# Designing a minibinder for tubulin-specific chaperone A

The target is tubulin-specific chaperone A from *Sesamum*.

Target sequence: MDELEHIEKETVTLKGRRTSLHSTLKRKKKLSHDAQAKVHEVEKDIATLESTDPLEDAIVEDLEYSRASLEILKEDLKSLNLFA

Starting binder: MEEEERDRERKRYRKELVRRIARALEEILDILLEIVEQMPDNPDVDDEVEKLVERLRKAMKKAFKKRRKKKDD

Computed backbone of the complex, before any changes:
Amino acid sequence: MDELEHIEKETVTLKGRRTSLHSTLKRKKKLSHDAQAKVHEVEKDIATLESTDPLEDAIVEDLEYSRASLEILKEDLKSLNLFA
Amino acid sequence: MEEEERDRERKRYRKELVRRIARALEEILDILLEIVEQMPDNPDVDDEVEKLVERLRKAMKKAFKKRRKKKDD
């Protein structure tokens, strides 16, 4: 008697966790996709500026920072995708 | 006359691209923070990721702050 009630309770709990996990995974996939699309946009904008002649020194500095920042964000995105 | 006007337009376009890049980098950071929020309670992962994200925020603010205050005409 108590065994069946225990199993039933555990089953409901596990179903709730599965639904929550599925929702979380679906949202994470969307967020990862959106982040990768933004990375692609930044890469295109950087390439456009790099192909522009001549570039002002201030913009060259901005590009250097932007490239470094993008590489860090890309690495973090890879790490977060692996952990989830 | 025409050359100077074209040069002014190119300068404006380049400034717009730089601003768009900065916004996109901030948006990527915001997305990464949201992904961290969605992750299950895992203290080891949360702590490590939080440190990386904070480092990135400081680096981004430092570089763009430095340029924003300078002449960019």

Every structure and outcome here is computed, and none is measured in the lab.

## The helical faces and the binder's loop

Problem: Binder A24 grazes target V42, while binder I35 rests against target K28, L31 and L80. What is the expected binding outcome of A24T/I35M?

Solution: Predicted binding improves, and both mutations are carried forward. T24 meets target K38 and V42, and M35 lies among target L31, S32, L77 and L80. A larger threonine and a longer, flexible methionine may fill the interface better, though neither can be credited alone.

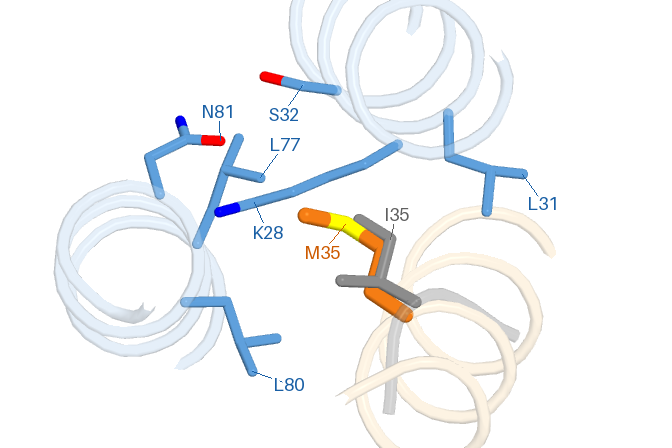
I35M near target K28, L31, S32, L77 and L80, with the old side chain gray, the new one orange and target residues blue. The close-ups each come from a single predicted structure, whose polar contacts are dashed; only those that persist from model to model count as bonds in the text.

Problem: Binder A59 touches target I72, and binder K69 has no steady partner. After A59D/K69Y, how well is this binder expected to bind?

Solution: Probably about as well as the best design so far, which stays unchanged. Neither new residue holds a steady target contact, so the alanine's contact seems to contribute little.

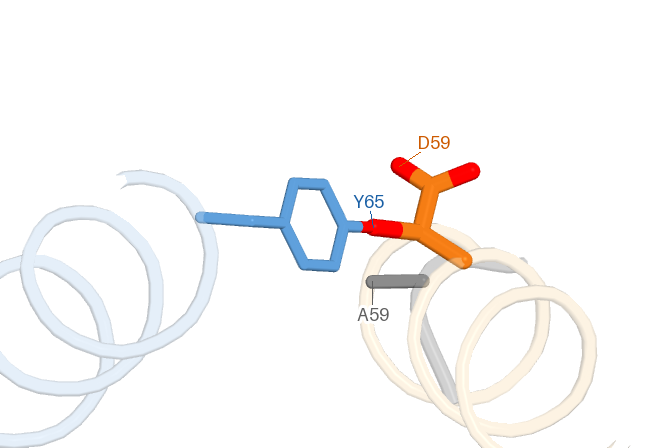
A59D near target Y65, with the old binder laid onto the new pose.

Problem: Binder K15 makes no lasting contact, while binder I28 sits among target K38, V39 and L73. What is the predicted outcome of K15E/I28P?

Solution: A large reduction in predicted binding, and the variant is dropped. The binder can no longer be placed reliably on the target. Proline is the likelier cause, since it lacks the backbone NH that the first helix needs and replaces a central hydrophobic side chain.

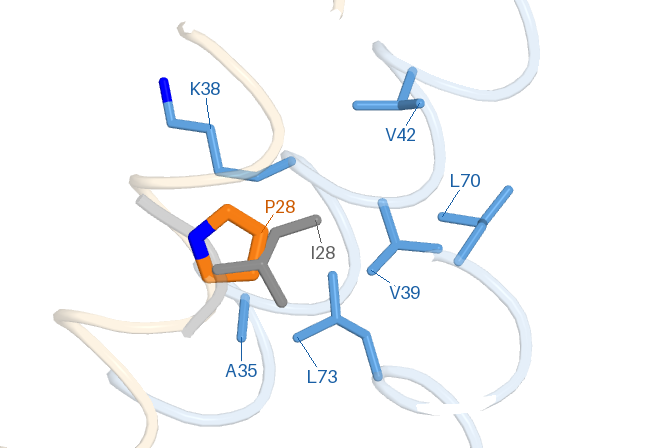
I28P among target A35, K38, V39, V42, L70 and L73.

Problem: Binder E34 forms a salt bridge with target R27 and touches target L31; binder R67 pairs with target D62. If you try E34L/R67L, what outcome do you anticipate?

Solution: Essentially no change in predicted binding, so neither is kept. Both salt bridges vanish, but L34 still touches target L31 and L67 meets target D62. These charge pairs may add little, or nonpolar contact may compensate.

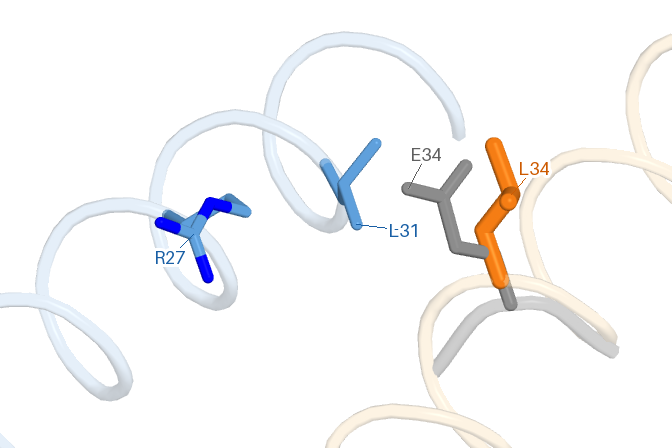
E34L beside target R27 and L31.

Problem: Binder R20 forms a salt bridge with target D45. Should you expect R20K to leave binding intact, or change it?

Solution: Expect it to stay intact, and R20 remains. K20 pairs with both E41 and D45 of the target, suggesting that either positive side chain suits this acidic patch.

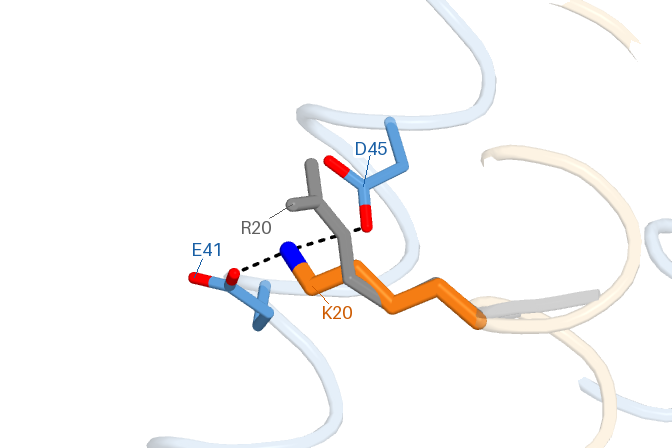
R20K beside target E41 and D45.

Problem: M39, in the binder's loop, leans on target F83, and binder R67 pairs with target D62. What is the expected binding outcome of M39L/R67K?

Solution: Predicted binding is about the same, and the variant is set aside. L39 reaches target L80 and F83, while K67 only brushes target D62. Leucine appears an adequate hydrophobic substitute, and the salt bridge again looks dispensable.

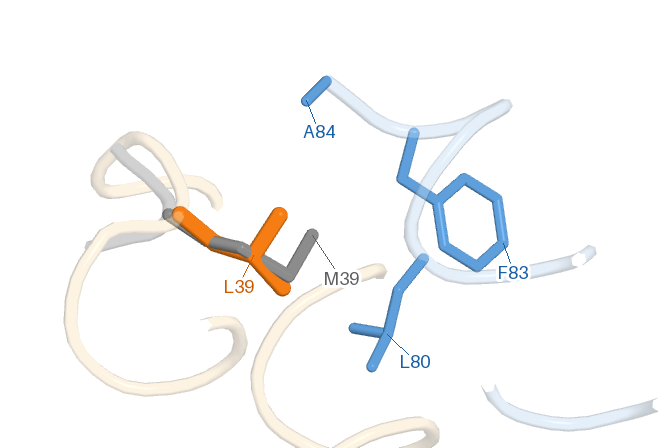
M39L near target L80, F83 and A84.

Problem: Binder K11, early in the first helix, lies against target E56. After K11R, how well should the binder bind?

Solution: About as well as before, by prediction, so K11 stays. Arginine preserves the charge but hardly reaches target E56, suggesting a peripheral contact.

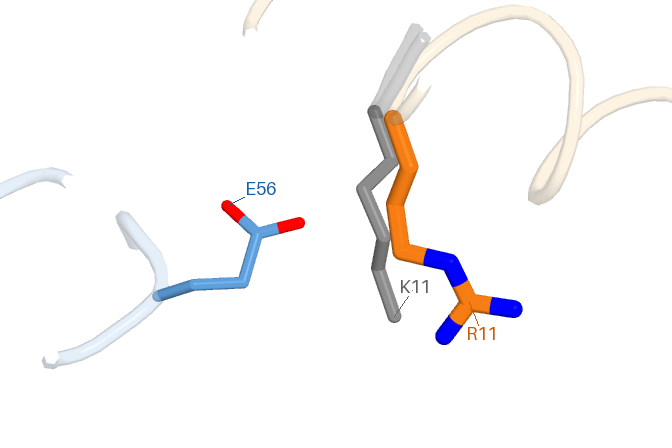
K11R near target E56.

Problem: In the binder's second helix, A59 touches target I72 and K62 skims target Y65. What is the predicted outcome of A59M/K62D?

Solution: An improvement in predicted binding, and both mutations join the best design so far. M59 spans target S69, I72 and L73, while binder D62 still only skims target Y65. Elsewhere, binder V49 gains target F83 and binder R67 loses its salt bridge. Methionine's wider nonpolar reach is a plausible reason, although no variant isolates it.

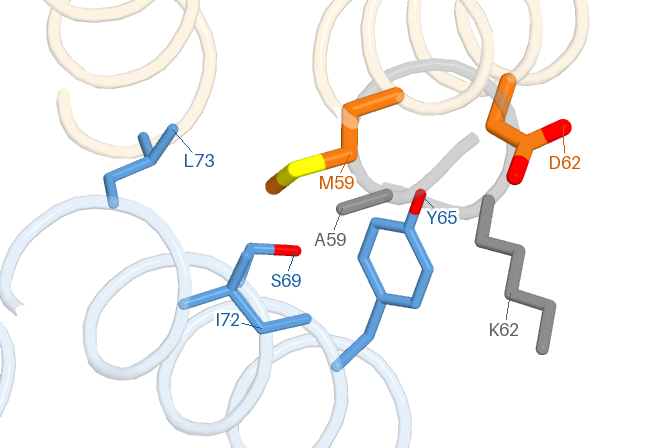
A59M/K62D near target Y65, S69, I72 and L73.

## Along the binder's first helix

Problem: Binder L17 lies against target D45, T48 and L49, and V45 in the binder's loop meets target F83. What do you anticipate from L17Y/V45M?

Solution: A decline in predicted binding, so both are discarded. Y17 keeps the same neighbours and adds a hydrogen bond to target D45, and M45 retains target F83, but binder R14 loses target T52. Either larger side chain may fit less comfortably; the contacts give no clear explanation.

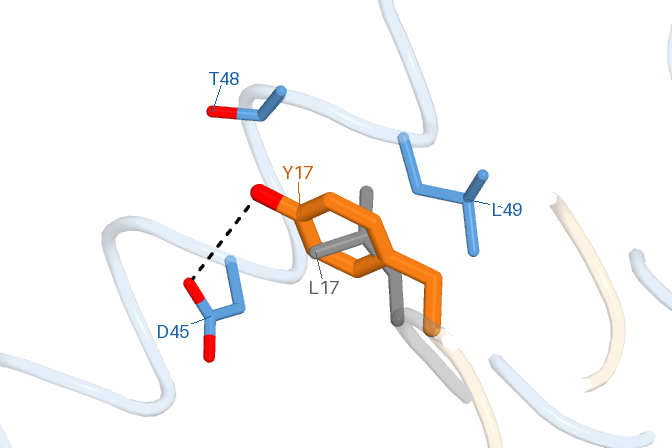
L17Y beside target D45, T48 and L49.

Problem: Binder V18 touches target I59 and D62, and binder M35 contacts target L31, S32, L77 and L80. Should V18H/M35S leave binding intact, or change it?

Solution: The predicted change is for the worse, and neither is kept. H18 meets target L49 and D62, S35 only grazes nearby target leucines, and binder M39, E48 and V49 lose target F83. Exchanging hydrophobic side chains for polar ones probably loosens the packing.

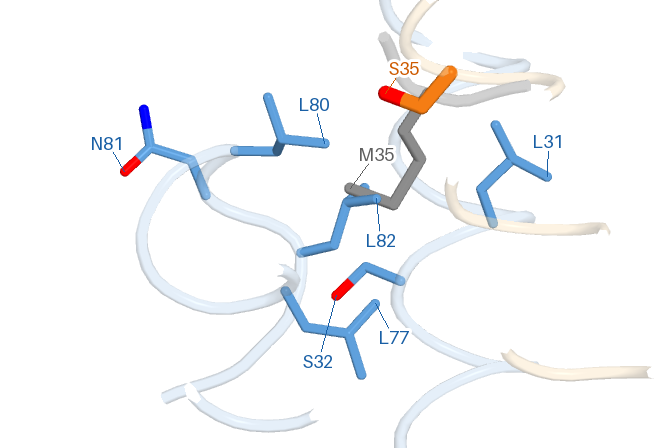
M35S near target L31, S32, L77, L80 and L82.

Problem: Binder R14 rests on target L49, T52 and I59, and binder L17 on target D45, T48 and L49. What is the expected binding outcome of R14Q/L17M?

Solution: Predicted binding is essentially unchanged, and the best design so far stands. Q14 hydrogen-bonds to target T52 and the backbone of target P54 and E56, while M17 keeps leucine's partners. The new hydrogen bonds may merely replace bonds to water.

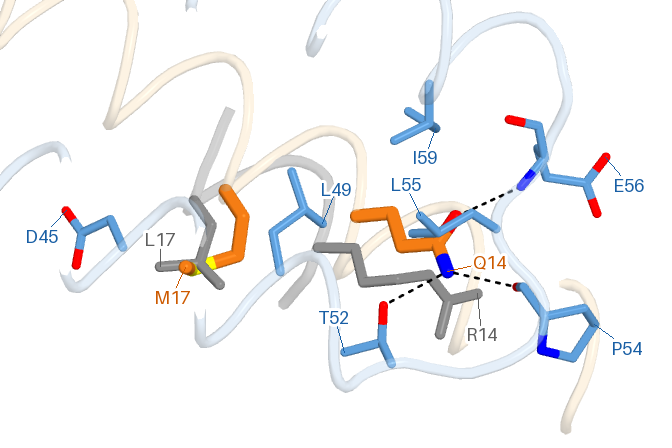
R14Q/L17M near target D45, L49, T52, P54, E56 and I59.

## The target's leucine patch and the interface edges

Problem: Binder L32 nestles against target L73, L77 and L80. After L32V, how well is the binder expected to bind?

Solution: Less well than before, by prediction, so L32 stays. V32 touches target D76, L77 and L80 but misses L73, and binder M35 loses target S32 and L77. Valine is probably too short to span this patch.

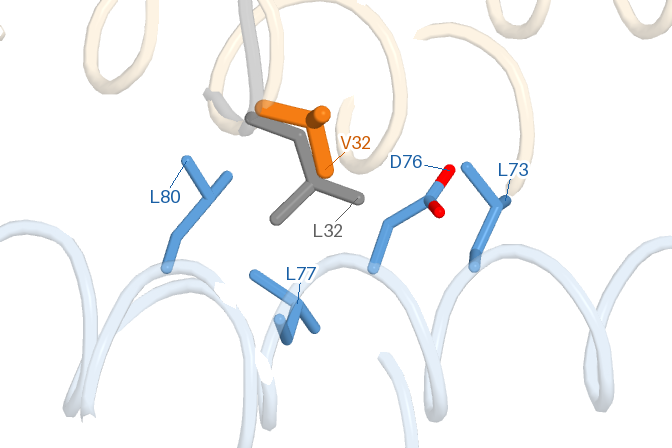
L32V beside target L73, D76, L77 and L80.

Problem: Binder I31 contacts target L31, D34, A35 and K38, and binder L32 contacts target L73, L77 and L80. What is the predicted outcome of I31T/L32Y?

Solution: A large reduction in predicted binding, and the variant is dropped. T31 retains only target L31, Y32 trades target L73 for D76, and binder M39, E48 and V49 lose target F83. Threonine may cover too little surface, while tyrosine may be too bulky and polar; their shares cannot be separated.

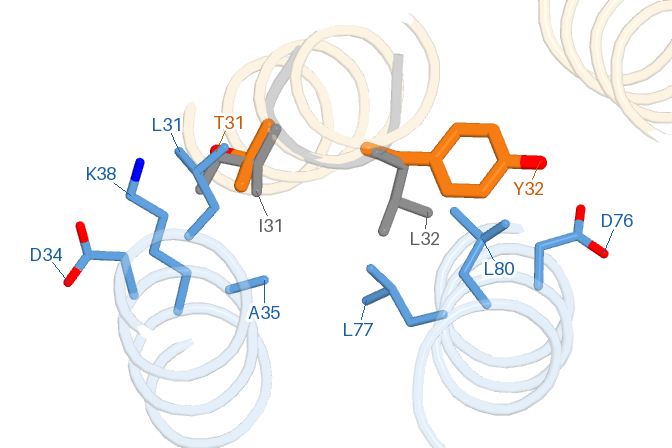
I31T/L32Y near target L31, D34, A35, K38, D76, L77 and L80.

Problem: Binder K11 now just brushes target E56, and binder L17 meets target D45, T48 and L49. What do you anticipate from K11R/L17I?

Solution: Essentially no change in predicted binding, and neither is adopted. R11 settles against target E56, and I17 keeps target D45 and L49 but loses T48. Position 17 seems to accept various medium-sized hydrophobic side chains.

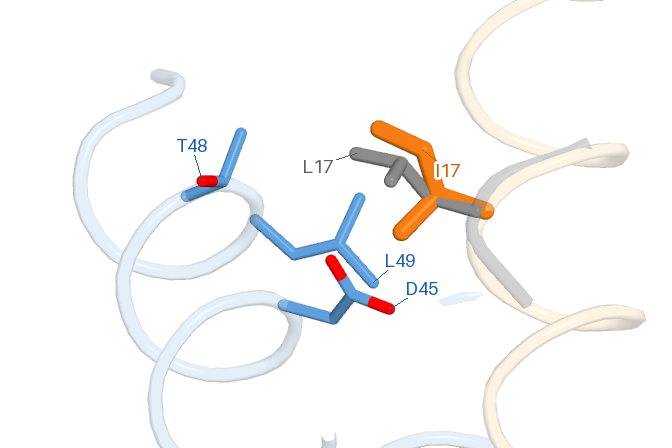
L17I beside target D45, T48 and L49.

Problem: Binder L32 sits against target L73, L77 and L80, while binder E34 pairs with target R27 and touches target L31. Should L32V/E34K leave binding intact, or change it?

Solution: Expect a change for the worse, and both are left behind. V32 holds only target L77, and K34 keeps target L31 without the salt bridge. L32V alone already lowers predicted binding, so the charge reversal need not be responsible.

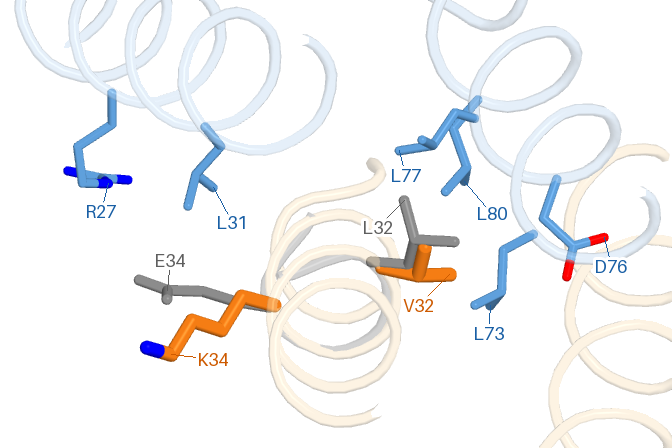
L32V/E34K near target R27, L31, L73, L77 and L80.

Problem: Binder L29, in the first helix, touches target L73. What is the expected binding outcome of L29I?

Solution: Predicted binding improves, and the mutation is kept. I29 also touches target L73, so the contacts do not explain the gain. Isoleucine's different branching may fit more snugly.

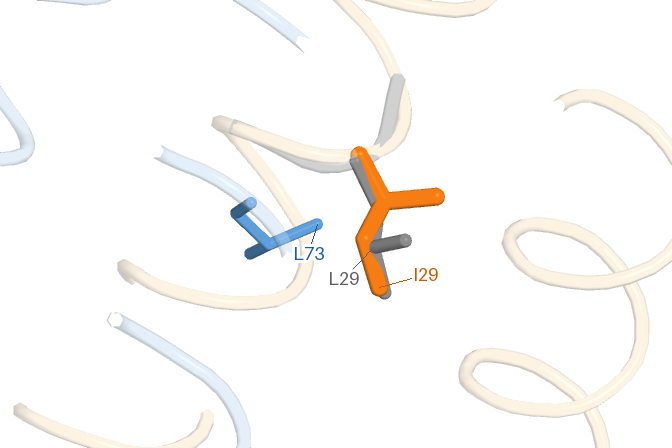
L29I beside target L73.

## The whole interface

The best design overall carries A24T/L29I/I35M/A59M/K62D. Its interface is confidently modelled, and it is predicted to bind far better than the starting binder.

Final sequence: MEEEERDRERKRYRKELVRRIARTLEEIIDILLEMVEQMPDNPDVDDEVEKLVERLRKMMKDAFKKRRKKKDD

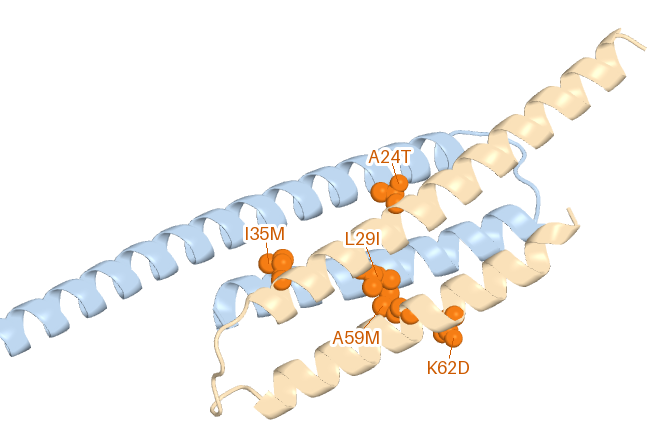
The final complex, with the target pale blue, the binder pale orange and side chains that differ from the start as orange spheres.

The predictions favor a continuous hydrophobic face against target L31, V42, L73, L77 and L80. On the binder, that means isoleucine at 28, 29 and 31 and leucine at 32, alongside the untested L25. Threonine at 24 and long, flexible methionines at 35 and 59 also look favorable, though each arrives in a paired mutation. Hydrophobic cover of target F83 from around the binder's loop seems worth preserving.

The edges appear more tolerant. Binder position 17 accepts leucine, isoleucine or methionine, position 20 accepts arginine or lysine, and the salt bridges from 34 and 67 seem optional. The predictions argue against shortening binder L32 and, less directly, against proline in the first helix, polar replacements in the hydrophobic face, and tyrosine at 17 or 32.